# Mutations in a nanobody against a phage gp6-like head-tail connector protein

Target, phage gp6-like head-tail connector protein: MDEQLIEDLTNYLEDDAETARMIPLSAKRAIRSFKKKRNYPSSYSDEKINSDMENCYDCIFDLALFFLVKQGAEFQGSHSESSVNRNWTSETEIYVNHGVFPFIGF

Starting nanobody, numbered sequentially along the chain: EVQLVESGGRLVRTGGSLRLSCAASGSLSSNSIVGWFRQAPGKEREVVALILLSSGVTWHADFVKGRFTISRDNAKNTVYLQMNSLKPEDTAVYYCAAPDDATNLAYWGQGTQVTVSS

Co-folded model of the target and the binder:
């Protein structure tokens, strides 16, 4: 997942080399944030968790992009405004936009 | 500390309409997500719709898109599910739920039965 997410973000933002240097960090932050929010049961295997994250890939991509936009406000390149078309106010909005809800255990 | 109570489920005919209510007793964070879920006999519980209480941003599952609408009334601490063009396959127990980000707990209601006859 990390490598594919980094590659997809790089291709999406292809004309911004300064932002591209932050992509690996933002991808890792997105995966960690998603895992925390999703709240996987302790009984889930790594395979089951990875399968669920693959099903939620577009949500994780948007989270990584959200983190990049927050960081990129300090490191904007000449082409970044033309490639970013999403205006999220919070991580929680991204989860709702993708139908992602924490696993709820009783 | 927070209790959710669903209401409004009943028997309706195909093509009918019904509004479900989810009343919260206690304080939900303005940053809370509230969801409607359903479970038909012999099936797993599935997400129907979500709403972010602070902004009113919503999401609806494809199988209900255009027919069901989630909404909120923050003054009454209540979330609604308006159900139109009901089909027999919508027959299920409907639940509302809200996660608590501070404690990582989830609050569920007891459920309300919706039955759609042909």
């Amino acid at each position: 997942m990390d490598e594919q997410l980094i590659e997809d973000l790089t291709n999406y933002l292809e004309d911004d080399a300064e932002t591209a240097r932050m992509i690996p960090l933002s991808a890792k932050r997105a995966i960690r944030s998603f895992k925390k929010k999703r709240n996987y049961p302790s009984s889930y295997s790594d395979e089951k968790i990875n399968s669920d994250m693959e099903n939620c890939y577009d949500c994780i991509f948007d989270l990584a992009l959200f983190f990049l936009v927050k960081q990129g406000a300090e490191f904007q390149g000449s082409h970044s405004e033309s490639s970013v078309n999403r205006n999220w106010t919070s991580e929680t909005e991204i989860y709702v936009n993708h139908g992602v809800f924490p696993f709820i255990g009783f | 500390e927070v209790q959710l109570v669903e209401s409004g489920g009943r028997l309706v005919r195909t093509g009918g309409s019904l509004r479900l209510s989810c009343a919260a007793s206690g304080s939900l964070s303005s940053n809370s997500i509230v969801g409607w879920f359903r479970q038909a006999p012999g099936k797993e519980r599935e997400v129907v719709a979500l709403i972010l209480l602070s902004s009113g941003v919503t999401w609806h599952a494809d199988f209900v898109k255009g027919r069901f609408t989630i909404s909120r009334d923050n003054a009454k601490n209540t979330v609604y599910l308006q159900m139109n063009s009901l089909k027999p396959e919508d027959t299920a127990v409907y639940y509302c739920a809200a996660p608590d980000d501070a404690t990582n707990l989830a609050y569920w209601g007891q459920g309300t039965q919706v039955t759609v006859s042909s």

All structures and binding changes described here came from computational predictions for each variant, and none was measured.

1. The first candidate carried V57I in CDR2 and left predicted binding essentially unchanged. Isoleucine lay against target E93 and V96 just as valine had, so its extra carbon found no new partner. The starting nanobody remained the working design.

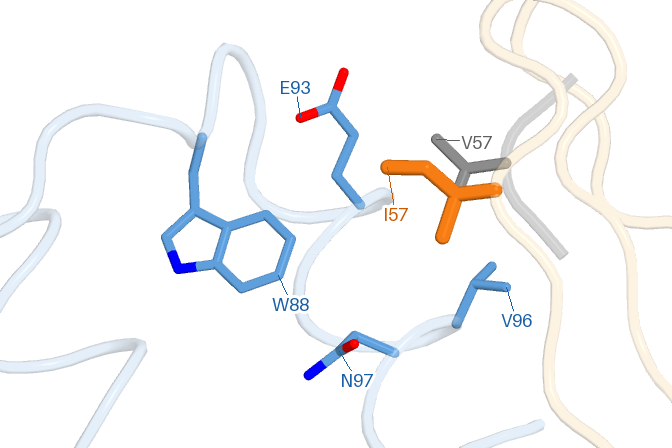
V57I beside target W88, E93, V96 and N97, with the old side chain in gray, the new one in orange and target residues in blue. Throughout, dashed lines are the polar contacts of just the one model drawn; some don't hold up in repeat predictions, and the text doesn't count them.

2. Combining N31S in CDR1, L50W in CDR2 and P99F in CDR3 greatly reduced predicted binding. Binder N31 had only grazed target T92, whereas L50 had met target G99 and, like P99, target F101. The candidate could not be placed reliably on the target. Larger rings may have crowded F101, but the mutations were not tested separately.

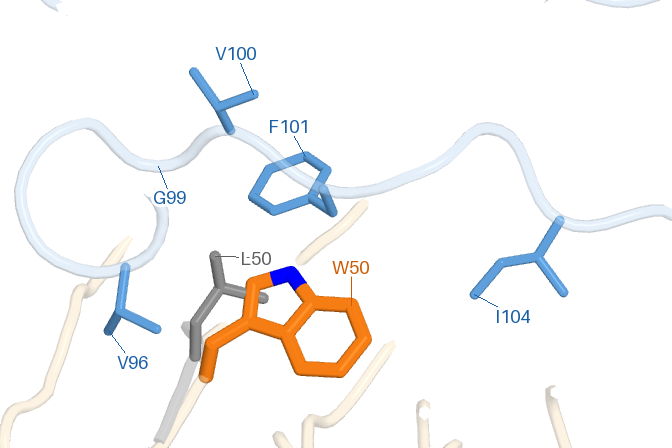
L50W with target V96, G99, V100, F101 and I104.

3. P99W alone improved predicted binding. Proline had contacted only target F101, while tryptophan kept that contact and also reached target K37, Y95 and P102. Its broad indole ring probably covered a largely nonpolar surface that proline was too small to span. This candidate became the working design.

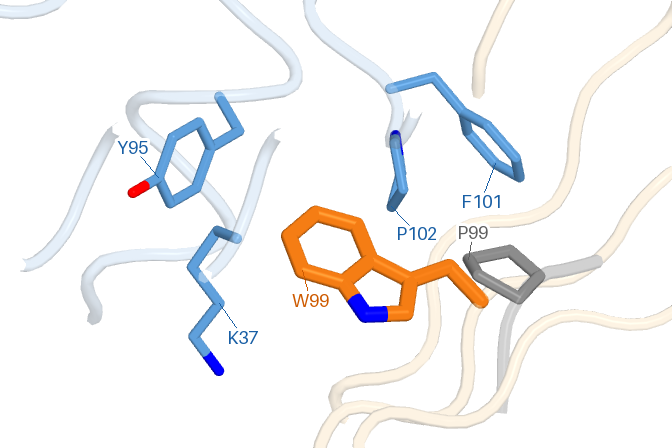
P99W among target K37, Y95, F101 and P102.

4. With the CDR2 mutations L50Y, L52I and T58F, predicted binding was sharply reduced. In the working design, L50 rested against target V96, G99 and F101, L52 lay against target T92 and E93, and T58 scarcely reached V96. No dependable complex emerged, so a poor fit of tyrosine in the space around L50 was only one possible cause.

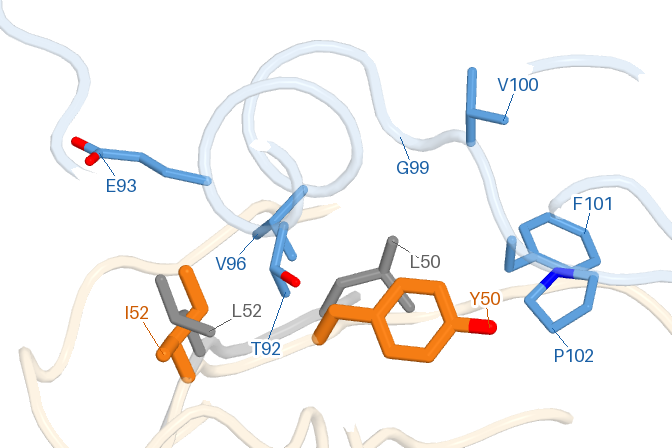
L50Y and L52I with target T92, E93, V96, G99, V100, F101 and P102.

5. Another CDR2 set, L50V, L52V and V57N, also greatly reduced predicted binding. Shortening the leucines may have withdrawn nonpolar surface from the target stretch between T92 and F101, while asparagine replaced a valine that had touched target E93. The modelled arrangement was too uncertain to show which change mattered.

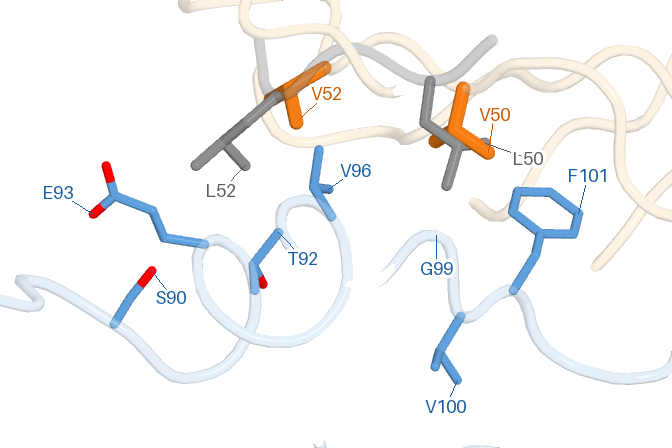
L50V and L52V near target S90, T92, E93, V96, G99, V100 and F101.

6. After A106I in CDR3, predicted binding was about the same. Alanine had contacted target I104, and isoleucine met target F101 and F103 instead. The larger side chain seemed to trade one hydrophobic patch for another without net benefit, and it was not kept.

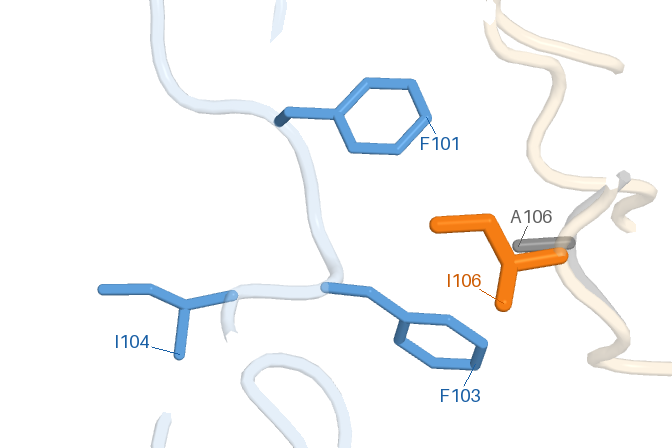
A106I beside target F101, F103 and I104.

7. Together, L52K, V57T and A106R improved predicted binding. In CDR2, K52 retained leucine's contacts with target T92 and E93, adding hydrogen bonds to target S90 and T92 and a salt bridge to E93. T57 offered E93 a hydrogen bond that valine's side chain could not, and binder S55 gained one too. In CDR3, R106 lay against target N39 and P102 instead of I104. A positive charge and hydroxyl groups plausibly suited the acidic E93, although their share could not be separated from the arginine's. All three mutations entered the working design.

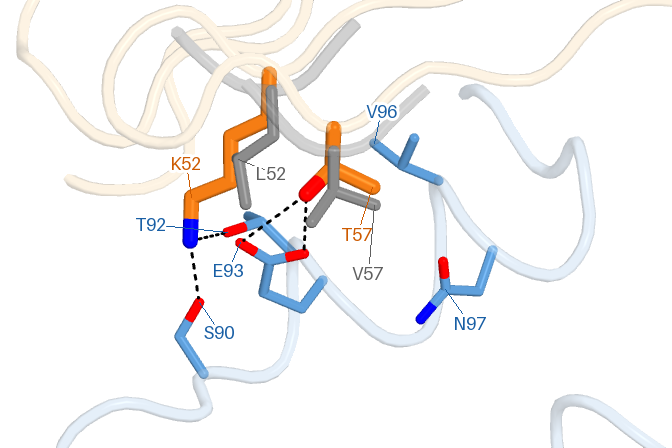
L52K and V57T with target S90, T92, E93, V96 and N97.

8. R106I reduced predicted binding. Isoleucine gave up arginine's contacts with target N39 and P102 for target F101 and F103. Despite some gains elsewhere, binder W99 lost target Y95 and binder W108 lost target I104. Since isoleucine had earlier matched alanine, this suggested that arginine contributed to the gain in candidate 7, and R106 stayed.

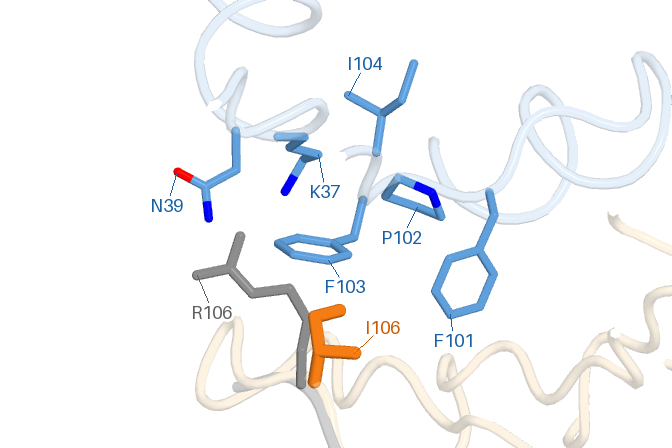
R106I with target K37, N39, F101, P102, F103 and I104.

9. The single mutation W99L likewise reduced predicted binding. Leucine still touched target F101 and P102 but fell short of target K37 and Y95, and binder K52 lost its hydrogen bond to target T92. Hydrophobic character alone apparently could not replace the breadth of tryptophan.

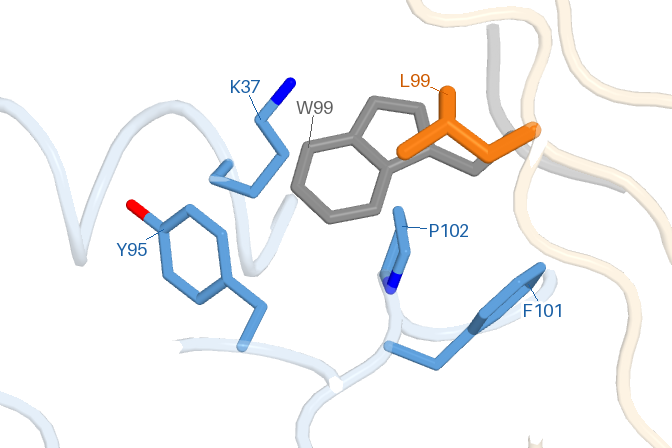
W99L among target K37, Y95, F101 and P102.

10. When N31Q accompanied the reversions K52L and T57V, predicted binding was roughly unchanged. The salt bridge and hydrogen bonds from CDR2 to target S90, T92 and E93 disappeared, while the longer Q31 in CDR1 formed a hydrogen bond to T92, which asparagine had only brushed. Either glutamine compensated or the polar CDR2 contacts added little overall. The working design kept N31, K52 and T57.

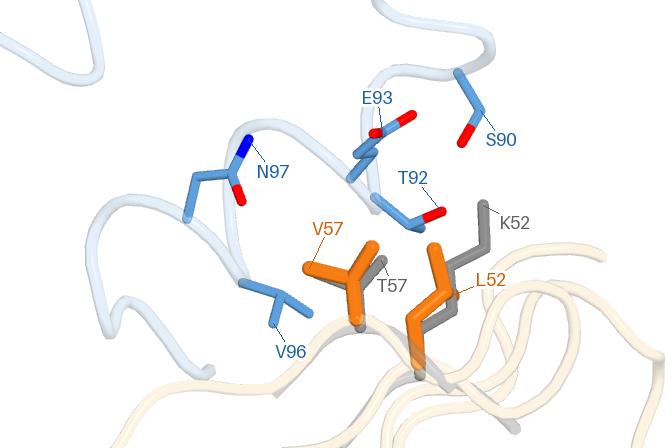
K52L and T57V near target S90, T92, E93, V96 and N97.

11. Pairing W99Y with R106L made no appreciable difference to predicted binding. Tyrosine kept target F101 and P102 and gained F103, but lost K37 and Y95. Leucine left target N39 and P102 for the target rings F101, F103 and F106, and binder framework residue R45 formed a hydrogen bond to the backbone of F106. Closer engagement of the target's C-terminal tail may have offset the losses. The pair was not carried forward.

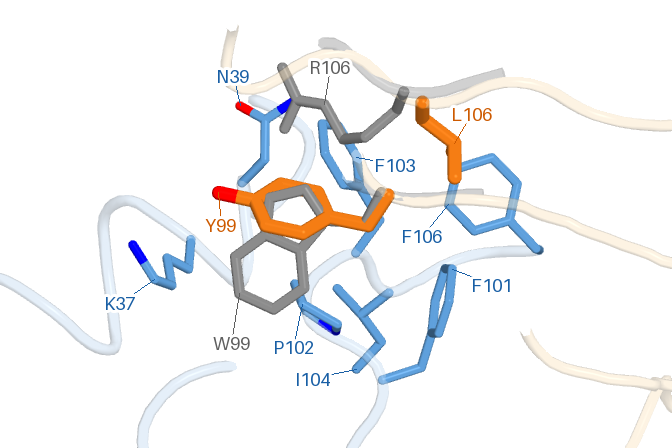
W99Y and R106L with target K37, N39, F101, P102, F103, I104 and F106.

12. The CDR3 mutations A98V and Y107N improved predicted binding. V98 only skimmed target F101, as alanine had, and also I104. N107 lightly touched target I104, whereas tyrosine had made no stable contact. The clearer gains lay nearby, where binder D101 reached target K37 and framework W108 formed a hydrogen bond to the backbone of target G105. The benefit may therefore have been indirect, through the way CDR3 sat on the target. Both mutations joined the working design.

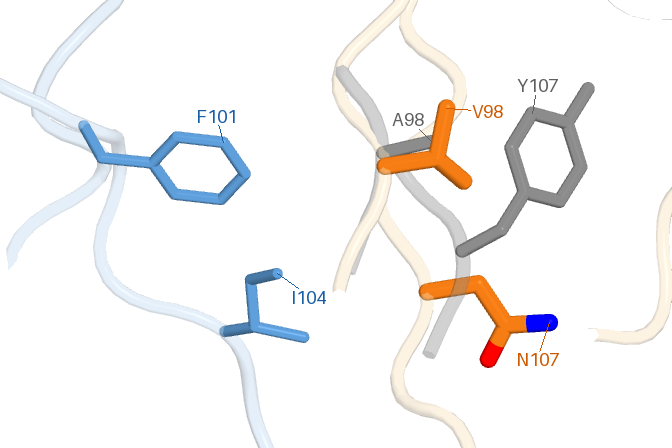
A98V and Y107N beside target F101 and I104.

13. A candidate with L50V, W59Y and V98K showed greatly reduced predicted binding. Binder L50 and W59 had between them covered target V96, H98, G99 and F101, and V98 had sat near target F101 and I104. No trustworthy binding arrangement was found. Smaller CDR2 side chains or a charge near the hydrophobic patch could each have been responsible.

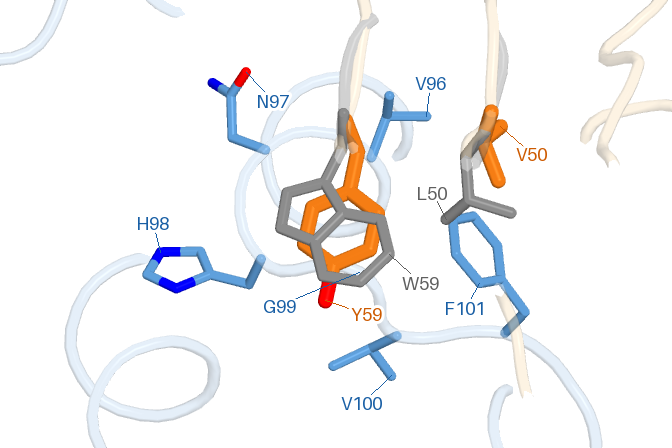
W59Y and L50V with target V96, N97, H98, G99, V100 and F101.

14. On its own, A97K at the base of CDR3 severely reduced predicted binding. Alanine's methyl group had sat directly against target F101, and the lysine variant could not be positioned with confidence. A long, charged side chain probably found neither room nor a polar partner beside that ring.

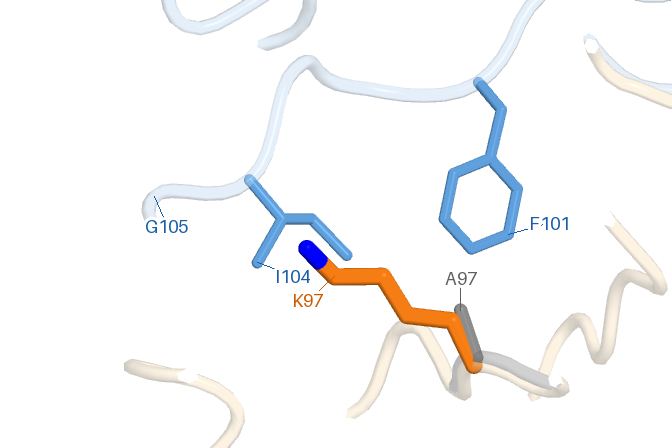
A97K, with the variant overlaid on the earlier design's pose, beside target F101, I104 and G105.

15. With W99M, predicted binding was greatly reduced. Methionine retained target K37, F101 and P102 but lost T92 and Y95. Binder D101 also separated from target K37 and T92, and binder R106 from target N39. The rigid indole may thus have supported neighbouring CDR3 contacts in a way that a flexible chain could not.

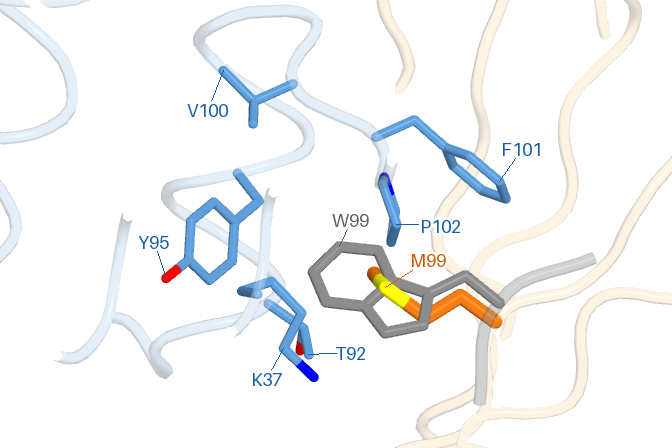
W99M among target K37, T92, Y95, V100, F101 and P102.

16. Introducing K52L, T57F and N107Y reduced predicted binding. L52 and F57 both touched target E93, and F57 also reached target V96 and N97, but the hydrogen bonds and salt bridge around E93 were gone. Y107 remained at the margin of target I104, yet binder W108 lost its bond to the backbone of target G105. The added nonpolar contact apparently did not repay these losses.

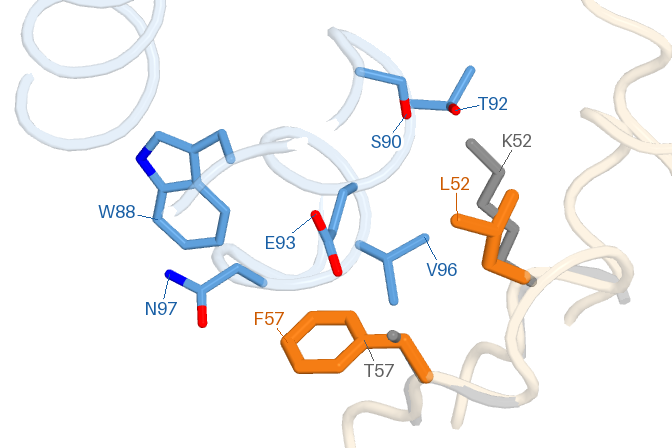
K52L and T57F with target W88, S90, T92, E93, V96 and N97.

17. A97F reduced predicted binding by a wide margin. Phenylalanine met target I104 instead of F101. Target F101 also lost binder I33 and L50 and touched framework V47, suggesting that the new ring had displaced it from its pocket. Taken with A97K, this pointed to a size limit at binder position 97, whatever the charge.

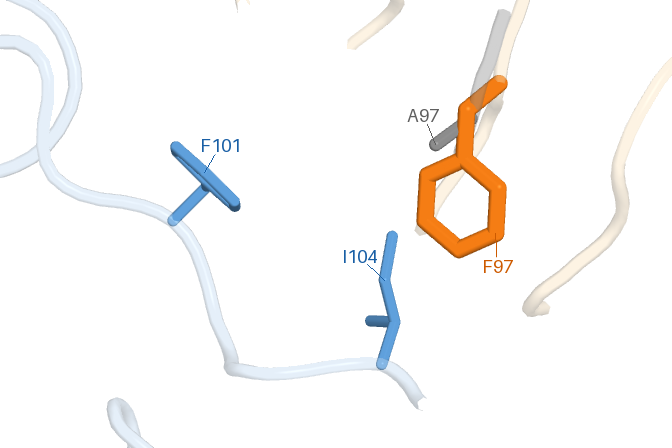
A97F beside target F101 and I104.

18. The combination of W99F, R106H and N107Y greatly reduced predicted binding. Phenylalanine did not reach target T92 or Y95 as tryptophan had, and histidine kept target I104 but lost N39 and P102. Y107 made no lasting contact, and the bond from binder W108 to target G105 again disappeared. With losses spread along CDR3, no single mutation could be blamed.

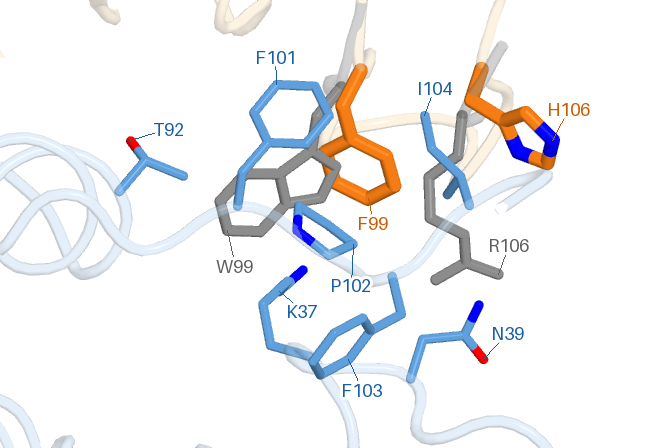
W99F and R106H with target K37, N39, T92, F101, P102, F103 and I104.

19. For K52L with W99F, predicted binding was again much reduced. Phenylalanine held target K37, F101 and P102 but lost T92 and Y95. Leucine lay against target T92 and E93 without lysine's polar bonds, and binder S55 no longer bonded to E93. The single mutations at position 99 made the smaller ring a likely contributor, though K52L may have added to the loss.

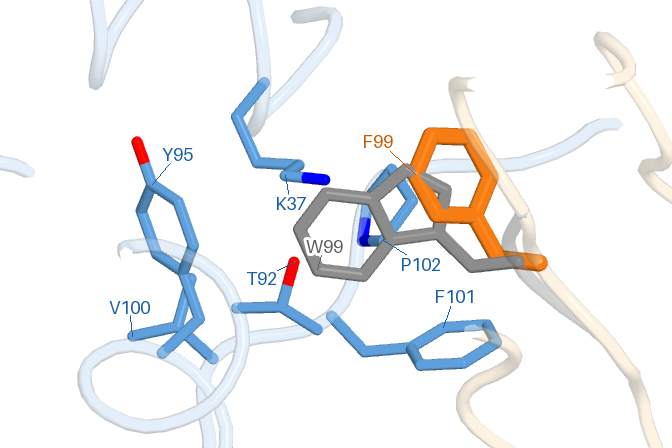
W99F among target K37, T92, Y95, V100, F101 and P102.

The best design overall was candidate 12, which carried L52K, V57T, A98V, P99W, A106R and Y107N. Its predicted binding was greatly improved over the starting nanobody, and its interface was modelled with confidence.

Final sequence: EVQLVESGGRLVRTGGSLRLSCAASGSLSSNSIVGWFRQAPGKEREVVALIKLSSGTTWHADFVKGRFTISRDNAKNTVYLQMNSLKPEDTAVYYCAVWDDATNLRNWGQGTQVTVSS

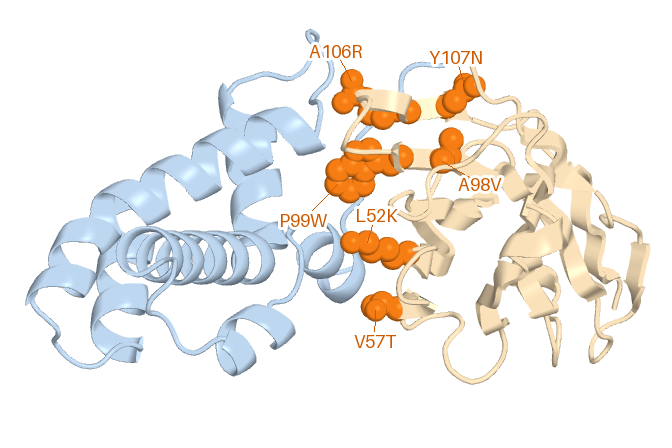
The whole final complex, with the target in pale blue, the binder in pale orange and side chains that differ from the start as orange spheres.

The predictions favored a binder that enclosed target F101 in a nonpolar pocket formed by I33, F37, L50, A97 and W99. Position 97 appeared to need a small side chain, and every candidate that replaced L50 fared much worse, although always alongside other mutations. Tryptophan at binder position 99 was the clearest single gain, spanning target K37, T92, Y95, F101 and P102. Of its replacements, only tyrosine, paired with R106L, held level.

Around this core, the predictions favored arginine at binder position 106, reaching target N39 and P102, and the V98 and N107 pair, which came with a hydrogen bond from binder W108 to the target's tail. Binder W59 covered target V96, H98 and G99, and binder D101 formed a salt bridge with target K37. Lysine at 52 and hydroxyl groups at 55 and 57 complemented target E93, though nonpolar residues at 52 and 57 were tolerated alongside N31Q. The changes to avoid, on these predictions, were bulk at position 97, leucine, methionine or probably phenylalanine in place of W99, and combinations that disturbed L50.